The target is a bacterial 4-carboxymuconolactone decarboxylase.

Target sequence: MVTRKEFSPRDRSLITITALISTASFEQLQYHMSKAKENGLTKDEVVEAITQLAFYVGWPKAWSAFSAAQEVYKED

Starting nanobody, numbered sequentially along the chain: QVQLVESGGGLVQPGGSLRLSCAASGSDISFYANGWYRQAPGKQRELVAHIFGAGITDYADSVKGRFTISRDNAKNTVYLQMNSLKPEDTAVYYCNEVRMRPGSYEPYPSGKADSWGQGTQVTVSS

Folding the sequences together gives this model.
């Protein structure tokens, strides 16, 4: 198992999607959000994170992020 | 296909309370904005409350402090707790699901992405 121990893969994924949302890098967001889901970031945690981010990065970016989240976390 | 079913309406005396429910199917309410609207006879439908994101809420001035909107994402259900009811609150209450536009402060134009329920009657009378 070769990973850095300061952050879990889940925490590293959260940092990554936070950066992508903040810089409006939405082309890559869905892929990295899928990786975050695989690393244990739950739907409720993503919704919470995007809501918190909206107050700093603005709601336009937050709604773009919600659009990606609904694709990644759709159940069908 | 998104479906919304309101329930919990009825006849109540002034000062009473009711809790309305809006059960959603065909969508996950966690990712959308949801609202309660009301329409009294001969009047236009008016906003009562919105909820979106991880629980951000907004209310019409006429109901602030008396009504509380909430969601139970596990049950895919939106609620409106109505306290201190007045005759002026008499109306058909509708819930909706408003799809927010990516990259915008505004929702999609009305009628494009909106889903509405059938409504539930609330009557406040002695």
């Amino acid at each position: 198992m070769v990973t850095r121990k300061e952050f879990s893969p889940r925490d590293r994924s959260l940092i990554t999607i936070t950066a992508l949302i903040s810089t409006a890098s939405f082309e890559q967001l869905q892929y990295h959000m899928s990786k975050a889901k695989e690393n244990g970031l739950t739907k409720d945690e993503v919704v919470e994170a995007i809501t918190q981010l909206a107050f700093y990065v603005g709601w336009p970016k937050a709604w773009s992020a919600f659009s990606a989240a609904q694709e990644v976390y759709k159940e069908d | 296909q998104v479906q919304l079913v309101e329930s919990g309406g009825g006849l109540v005396q002034p000062g009473g309370s009711l809790r309305l429910s809006c059960a959603a199917s065909g969508s996950d309410i966690s990712f959308y904005a949801n609202g309660w609207y009301r329409q009294a006879p001969g009047k236009q439908r008016e906003l009562v409350a919105h909820i979106f994101g991880a629980g951000i809420t907004d209310y019409a001035d006429s109901v602030k402090g008396r009504f509380t909107i909430s969601r139970d994402n596990a049950k895919n259900t939106v609620y409106l707790q109505m306290n201190s009811l007045k005759p002026e609150d008499t109306a058909v209450y509708y819930c909706n699901e408003v799809r927010m536009r990516p990259g915008s402060y505004e929702p999609y134009p009305s009628g494009k992405a909106d889903s509405w329920g059938q409504g539930t009657q609330v009557t406040v009378s002695s």

Every structure and binding effect here is a model prediction, and experiments might show something different.

Round one makes two replacements in the nanobody: I to L at position 56 in CDR2, and M to P at position 100 in CDR3. I56 rests against the target's T51, F55 and W59, and M100 against its W63. The modelled interaction gets stronger, and we keep both. L56 holds the same partners, while P100 adds target F66 and S67, although the nanobody's F52 leaves W63. That wider coverage may explain the gain.

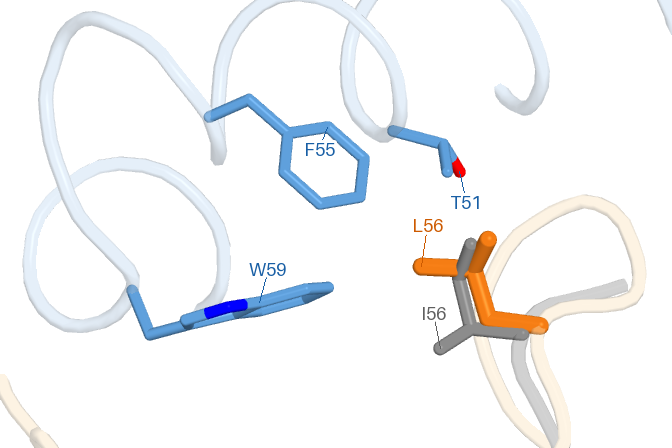
I to L at position 56 beside target T51, F55 and W59, with the old side chain gray, the new one orange and target residues blue. Each close-up shows one of several predicted models, with close polar atoms joined by dashes; the text goes by what most predictions agree on, which may be fewer bonds.

Round two tries A to T at position 54, G to S at 55, and P to M at 100. The nanobody's A54 touches target V47, E48 and T51, G55 has no steady partner, and P100 covers target W63, F66 and S67. Predicted affinity decreases, so we keep none of them. The model cannot place this variant reliably, leaving no contacts to explain why.

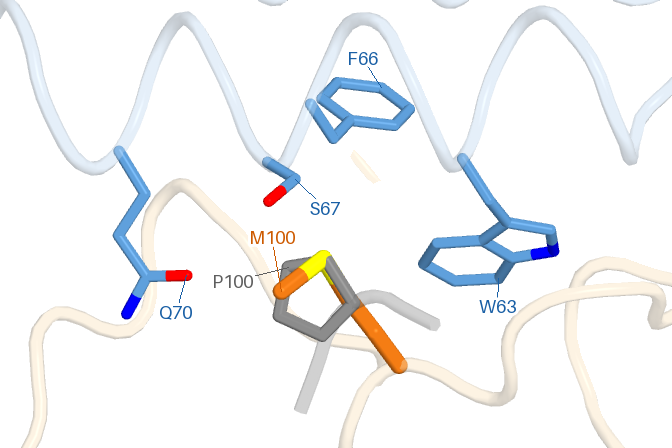
P to M at position 100, with target W63, F66, S67 and Q70.

Next come F to Y at position 31 and Y to H at 32, both in CDR1, with G to N at 53. F31 lies against target K43, V47, A69, Q70 and Y73, Y32 hydrogen-bonds to Q70, and G53 grazes V47, T51 and F66. Computed binding goes down sharply, and the docking becomes uncertain. Perhaps the largely nonpolar surface near position 53 has little room for an amide.

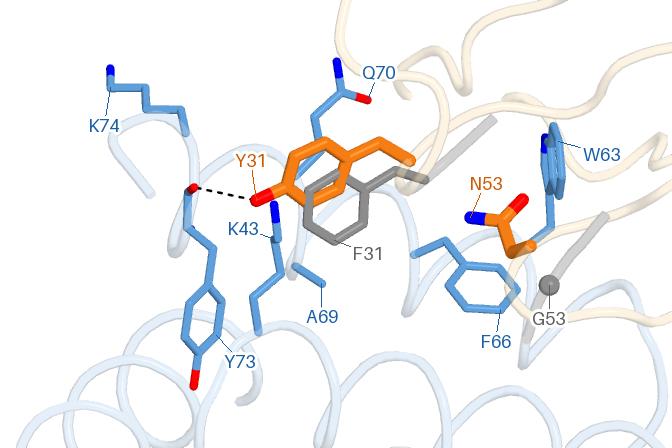
F to Y at position 31 and G to N at 53, with target K43, F66, Q70 and Y73.

Round four combines F to L at position 31, G to S at 55, and P to M at 100. F31 sits on the target patch around K43 and Y73, G55 is free, and P100 lies on W63, F66 and S67. Predicted affinity increases greatly, making this the best design so far.

L31 gives up target V47 but gains a backbone hydrogen bond to Q70. S55 brushes T51, and M100 covers W63 and F66. The nanobody's F52 now reaches target A62, W63 and F66, although Y32 loses its hydrogen bond and nanobody A54 leaves V47 and E48. Since the replacements at 55 and 100 also appeared in round two, the smaller leucine may be what lets the loops settle, though it is never tested alone.

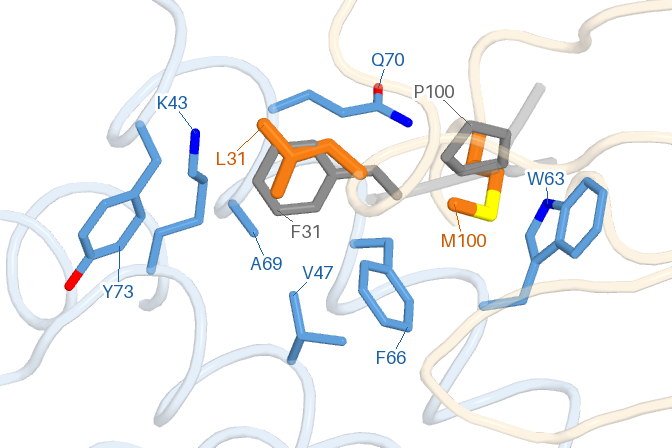
F to L at position 31 and P to M at 100, with target K43, W63, F66 and Q70.

In round five we have Y to V at position 32, L to I at 56, and R to Y at 101. Y32 leans on target Q70, L56 covers target T51, A54, F55 and W59, and R101 skims W63, S64 and S67. The modelled interaction gets much weaker. V32 hardly reaches Q70, I56 loses target A54 and W59, and Y101 only grazes W63. Some contacts appear elsewhere, but they apparently cannot make up for the thinner packing.

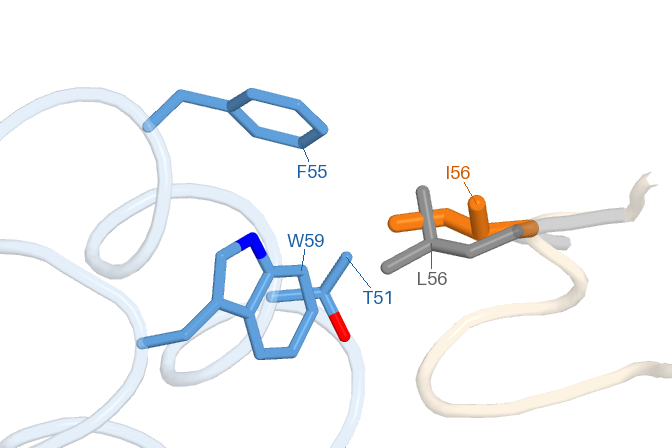
L to I at position 56 near target T51, F55 and W59, with the old binder laid onto the new pose.

Round six brings S to T at position 30, Y to F at 32, H to F at 50, and Y to D at 105. S30 lightly touches target K43, V47 and F66, Y32 meets Q70, H50 meets W63, and Y105 spans W59, P60 and W63. Computed binding falls a long way, with no dependable pose. One plausible cause is that a short, charged aspartate cannot replace a ring among tryptophans.

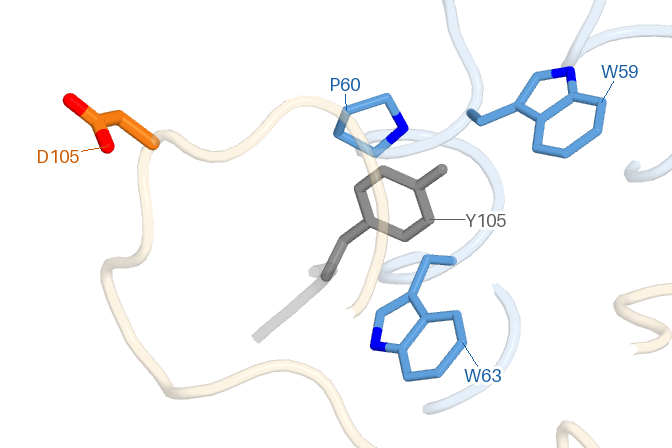
Y to D at position 105 near target W59, P60 and W63, with the variant laid onto the earlier pose.

Now take L to E at position 31, L to I at 56, M to F at 100, and Y to W at 105. L31 contacts target K43, A69, Q70 and Y73, L56 the patch around F55, and both M100 and Y105 touch W63. Predicted affinity decreases steeply, and no clear binding mode emerges. Burying a charge at 31 could be costly, as could crowding W63 with larger rings.

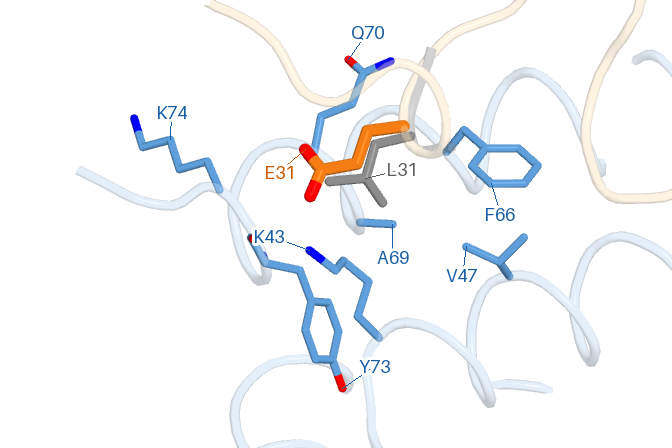
L to E at position 31 near target K43, A69, Q70 and Y73, with the variant laid onto the earlier pose.

Round eight pairs A to G at position 54 with M to P at 100. The nanobody's A54 touches target T51 and hydrogen-bonds to it through the backbone, while M100 covers W63 and F66. The modelled interaction gets far weaker. Glycine keeps the bond but loses the packing. Proline keeps both partners and adds a backbone hydrogen bond to Q70, yet the salt bridge from nanobody R99 to target E71 disappears. Proline was part of a gain in round one, so its effect probably depends on its surroundings.

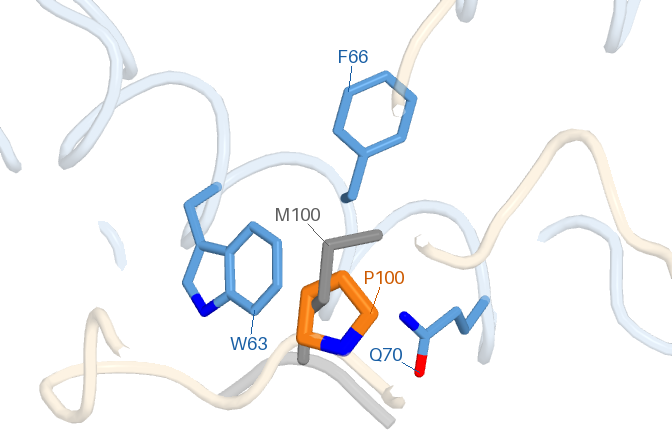
M to P at position 100, with target W63, F66 and Q70.

Round nine tests Y to Q at position 32, F to M at 52, R to H at 101, and P to H at 102. Y32 touches target Q70, F52 nestles among W59, A62, W63 and F66, R101 skims the surface near S64, and P102 rests on S67. Computed binding goes down heavily. Q32 scarcely meets Q70, M52 loses A62, neither histidine finds a steady partner, and the salt bridge to target E71 breaks. A flexible methionine may fill this aromatic site less well than a ring.

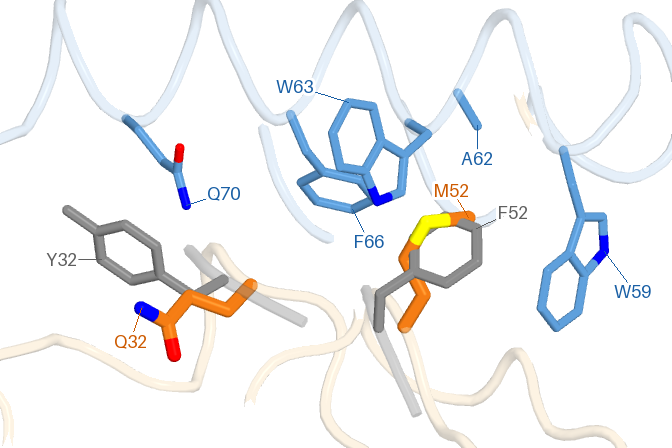
F to M at position 52 and Y to Q at 32, with target W59, A62, W63, F66 and Q70.

Then we try D to T at position 28, L to S at 31, and S to G at 104. D28 forms a salt bridge with target K43, L31 packs beside it, and S104 hydrogen-bonds to target W63. There is a large decrease in predicted affinity, and the pose is unresolved. Removing a charge, a hydrophobic side chain and a hydroxyl together probably strips away too much.

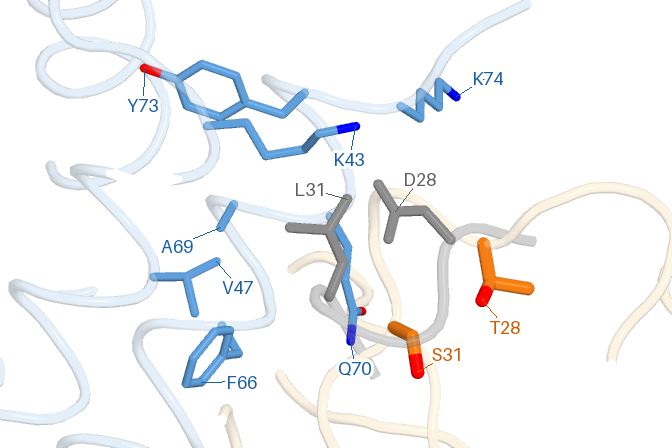
L to S at position 31 and D to T at 28 near target K43, Q70 and Y73, with the variant laid onto the earlier pose.

Round eleven makes A to T at position 54, M to P at 100, and R to L at 101. The old residues touch, in turn, target T51, the W63 and F66 pair, and the surface near S64. The modelled interaction weakens greatly, and the placement is unreliable. Proline at 100 recurs from round eight, which makes it a suspect, but no more than that.

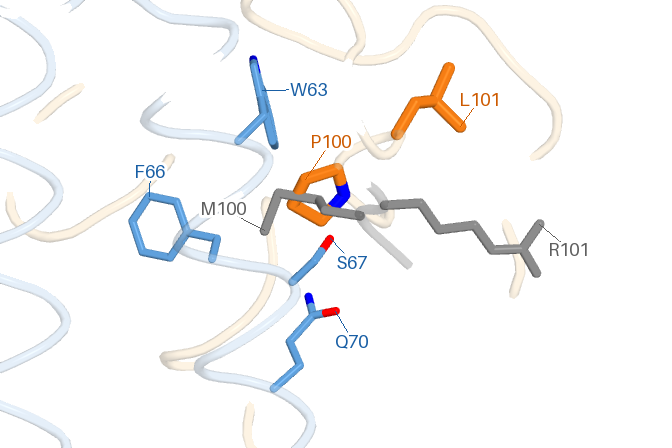
M to P at position 100 and R to L at 101, with target W63, F66, S67 and Q70.

Round twelve works on CDR2: H to F at position 50, F to V at 52, S to L at 55, and T to M at 57. H50 meets target W63, F52 fills the aromatic site, S55 brushes T51, and T57 brushes W59. Computed binding goes far down, without a trustworthy pose. Valine may simply be too short to bridge target W59 and F66.

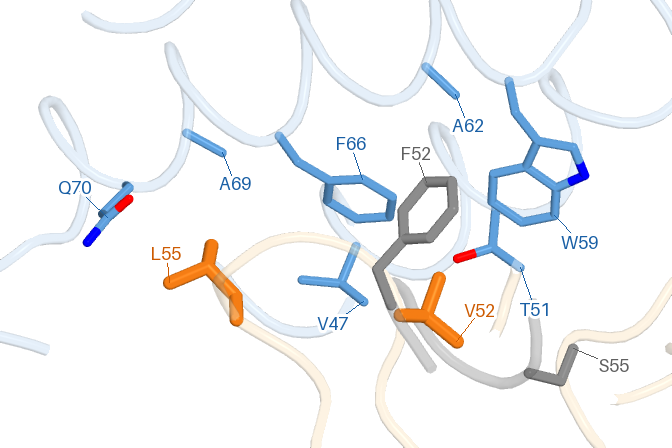
F to V at position 52 and S to L at 55, with target T51, W59, A62 and F66.

Round thirteen pairs H to N at position 50 with G to E at 53. H50 rests on target W63, and G53 lies close to V47, T51 and F66. Predicted affinity decreases markedly, and the model finds no settled arrangement. As in round three, a side chain at 53 may not fit, and losing the ring at 50 could add to the cost.

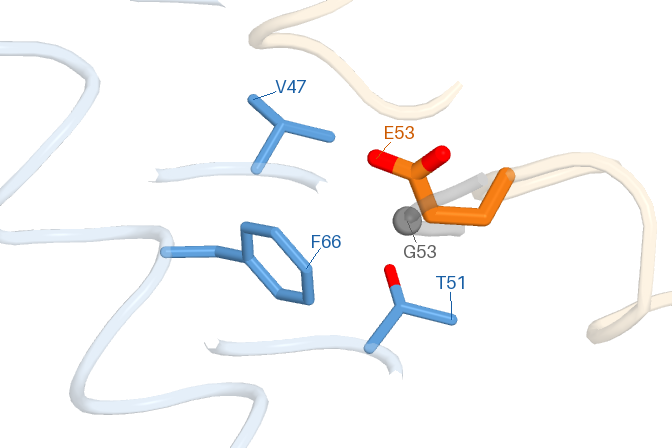
G to E at position 53, with target V47, T51 and F66.

Round fourteen brings N to H at position 34, A to T at 54, E to Y at 106, and P to D at 107. Of the old residues, only the nanobody's A54 has a steady partner, target T51. Computed binding goes up, and all four enter the best design so far.

T54 keeps the packing and backbone bond, and adds hydrogen bonds to target E48 and T51. Y106 settles onto target P60, while H34 and D107 make no steady contact. The new hydroxyl and ring are the likely contributors. Still, threonine at 54 also appeared in rounds two and eleven, so it does not guarantee a gain.

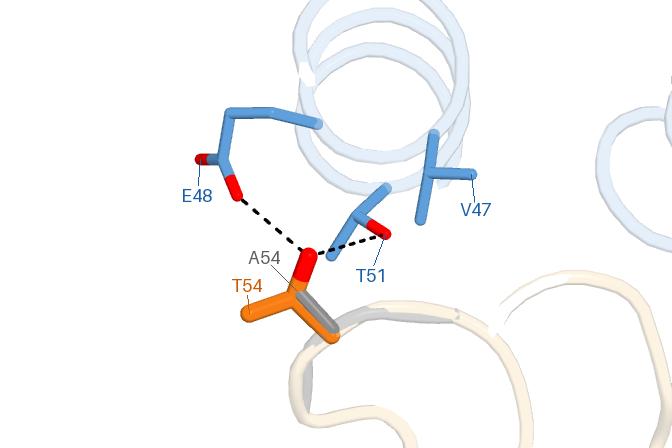
A to T at position 54, with target V47, E48 and T51.

From there we try D to Y at position 28, F to W at 52, and T to E at 54. D28 pairs with target K43, F52 sits among W59, A62, W63 and F66, and T54 bonds to E48 and T51. The modelled interaction gets much weaker, and its geometry is uncertain. Tyrosine cannot form the salt bridge, tryptophan may be too bulky, and glutamate would probably repel target E48.

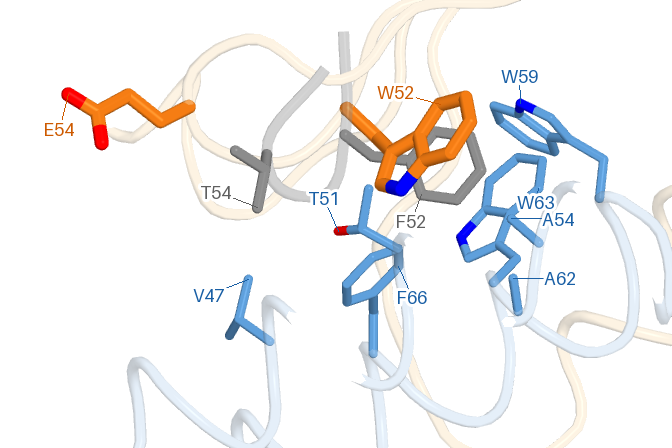
F to W at position 52 and T to E at 54, with target T51, W59, W63 and F66.

Round sixteen has T to H at position 54, L to Y at 56, P to S at 102, and Y to E at 105. T54 and L56 flank target T51, P102 touches S67, and Y105 covers W59, P60 and W63. Predicted affinity drops steeply, with no convincing pose. The new rings may crowd CDR2, while glutamate seems a poor match for the tryptophans.

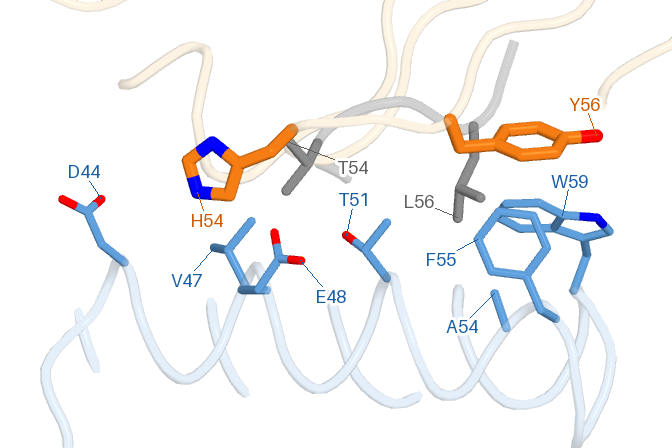
L to Y at position 56 and T to H at 54, with target E48, T51, F55 and W59.

Round seventeen tries L to I at position 31 and Y to R at 105. L31 packs against target K43, A69 and Y73, and Y105 against W59, P60 and W63. Computed binding goes down substantially. I31 retains K43 and the backbone bond to Q70, where it now also packs, but loses A69 and Y73. R105 merely grazes W63. Both sites shed nonpolar contact, which suggests that shape matters even between leucine and isoleucine.

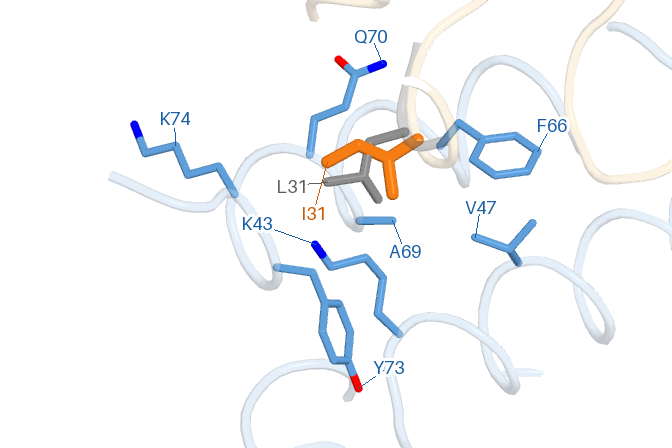
L to I at position 31, with target K43, A69, Q70 and Y73.

Next are G to I at position 53, L to R at 56, S to L at 104, and Y to I at 105. G53 grazes target V47, T51 and F66, L56 covers the F55 patch, S104 bonds to W63, and Y105 packs alongside. The modelled interaction becomes far weaker, and the nanobody has no reliable placement. Nonpolar, acidic and amide side chains at 53 have now all accompanied losses, hinting at a lack of space.

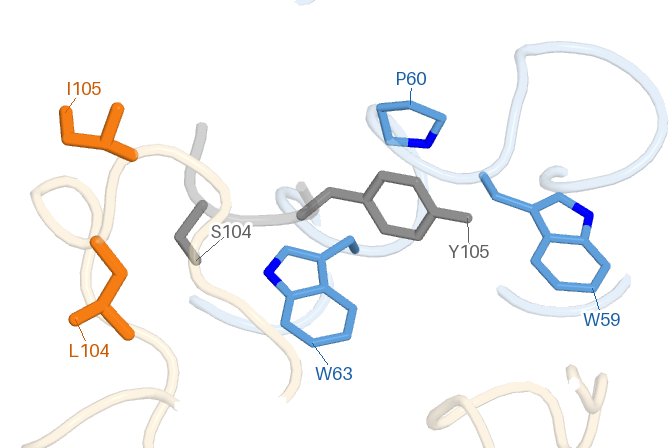
Y to I at position 105 and S to L at 104 near target W59, P60 and W63, with the variant laid onto the earlier pose.

Round nineteen makes Y to R at position 32, T to S at 54, R to Q at 101, and Y to R at 105. Y32 touches target Q70, T54 bonds to E48 and T51, R101 skims W63 and S64, and Y105 covers W59, P60 and W63. Predicted affinity decreases greatly. S54 keeps the hydrogen bonds but loses the packing on T51, R32 hardly reaches Q70, and Q101 and R105 have no steady partners. Preserving hydrogen bonds is apparently not enough when so much packing goes.

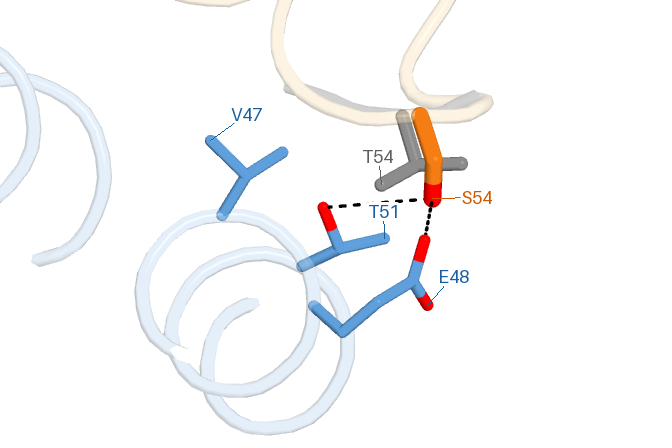
T to S at position 54, with target V47, E48 and T51.

The best design overall comes from round fourteen, with a confidently modelled interface and far stronger predicted binding than the start. It carries the new residues L31, H34, T54, S55, L56, Y106 and D107, with position 100 back at methionine.

Final sequence: QVQLVESGGGLVQPGGSLRLSCAASGSDISLYAHGWYRQAPGKQRELVAHIFGTSLTDYADSVKGRFTISRDNAKNTVYLQMNSLKPEDTAVYYCNEVRMRPGSYYDYPSGKADSWGQGTQVTVSS

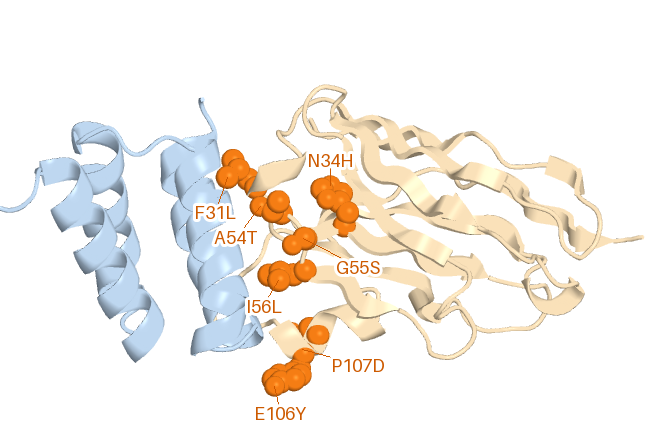
The whole final complex, with the target pale blue, the nanobody pale orange and side chains that differ from the start as orange spheres.

So what does this target want? The predictions favor close packing on its helical surface around W59, P60, W63 and F66. In the nanobody, that means rings at H50, F52, Y105 and Y106, methionine at 100, and a hydroxyl at 104 to bond with target W63. They favor leucine at 56 against target F55, leucine at 31 against A69 and Y73, and tyrosine at 32 against Q70. Threonine at 54 offers both a hydroxyl and a methyl to the target's E48 and T51 site, while nanobody D28 and R99 pair with target K43 and E71.

The predictions disfavor any side chain tried at 53, charges at 31, 56 or 105, an acid facing target E48, and swapping F52 or Y105 for anything tested, larger or smaller. Because every round changes several residues at once, these preferences remain inferences from combinations.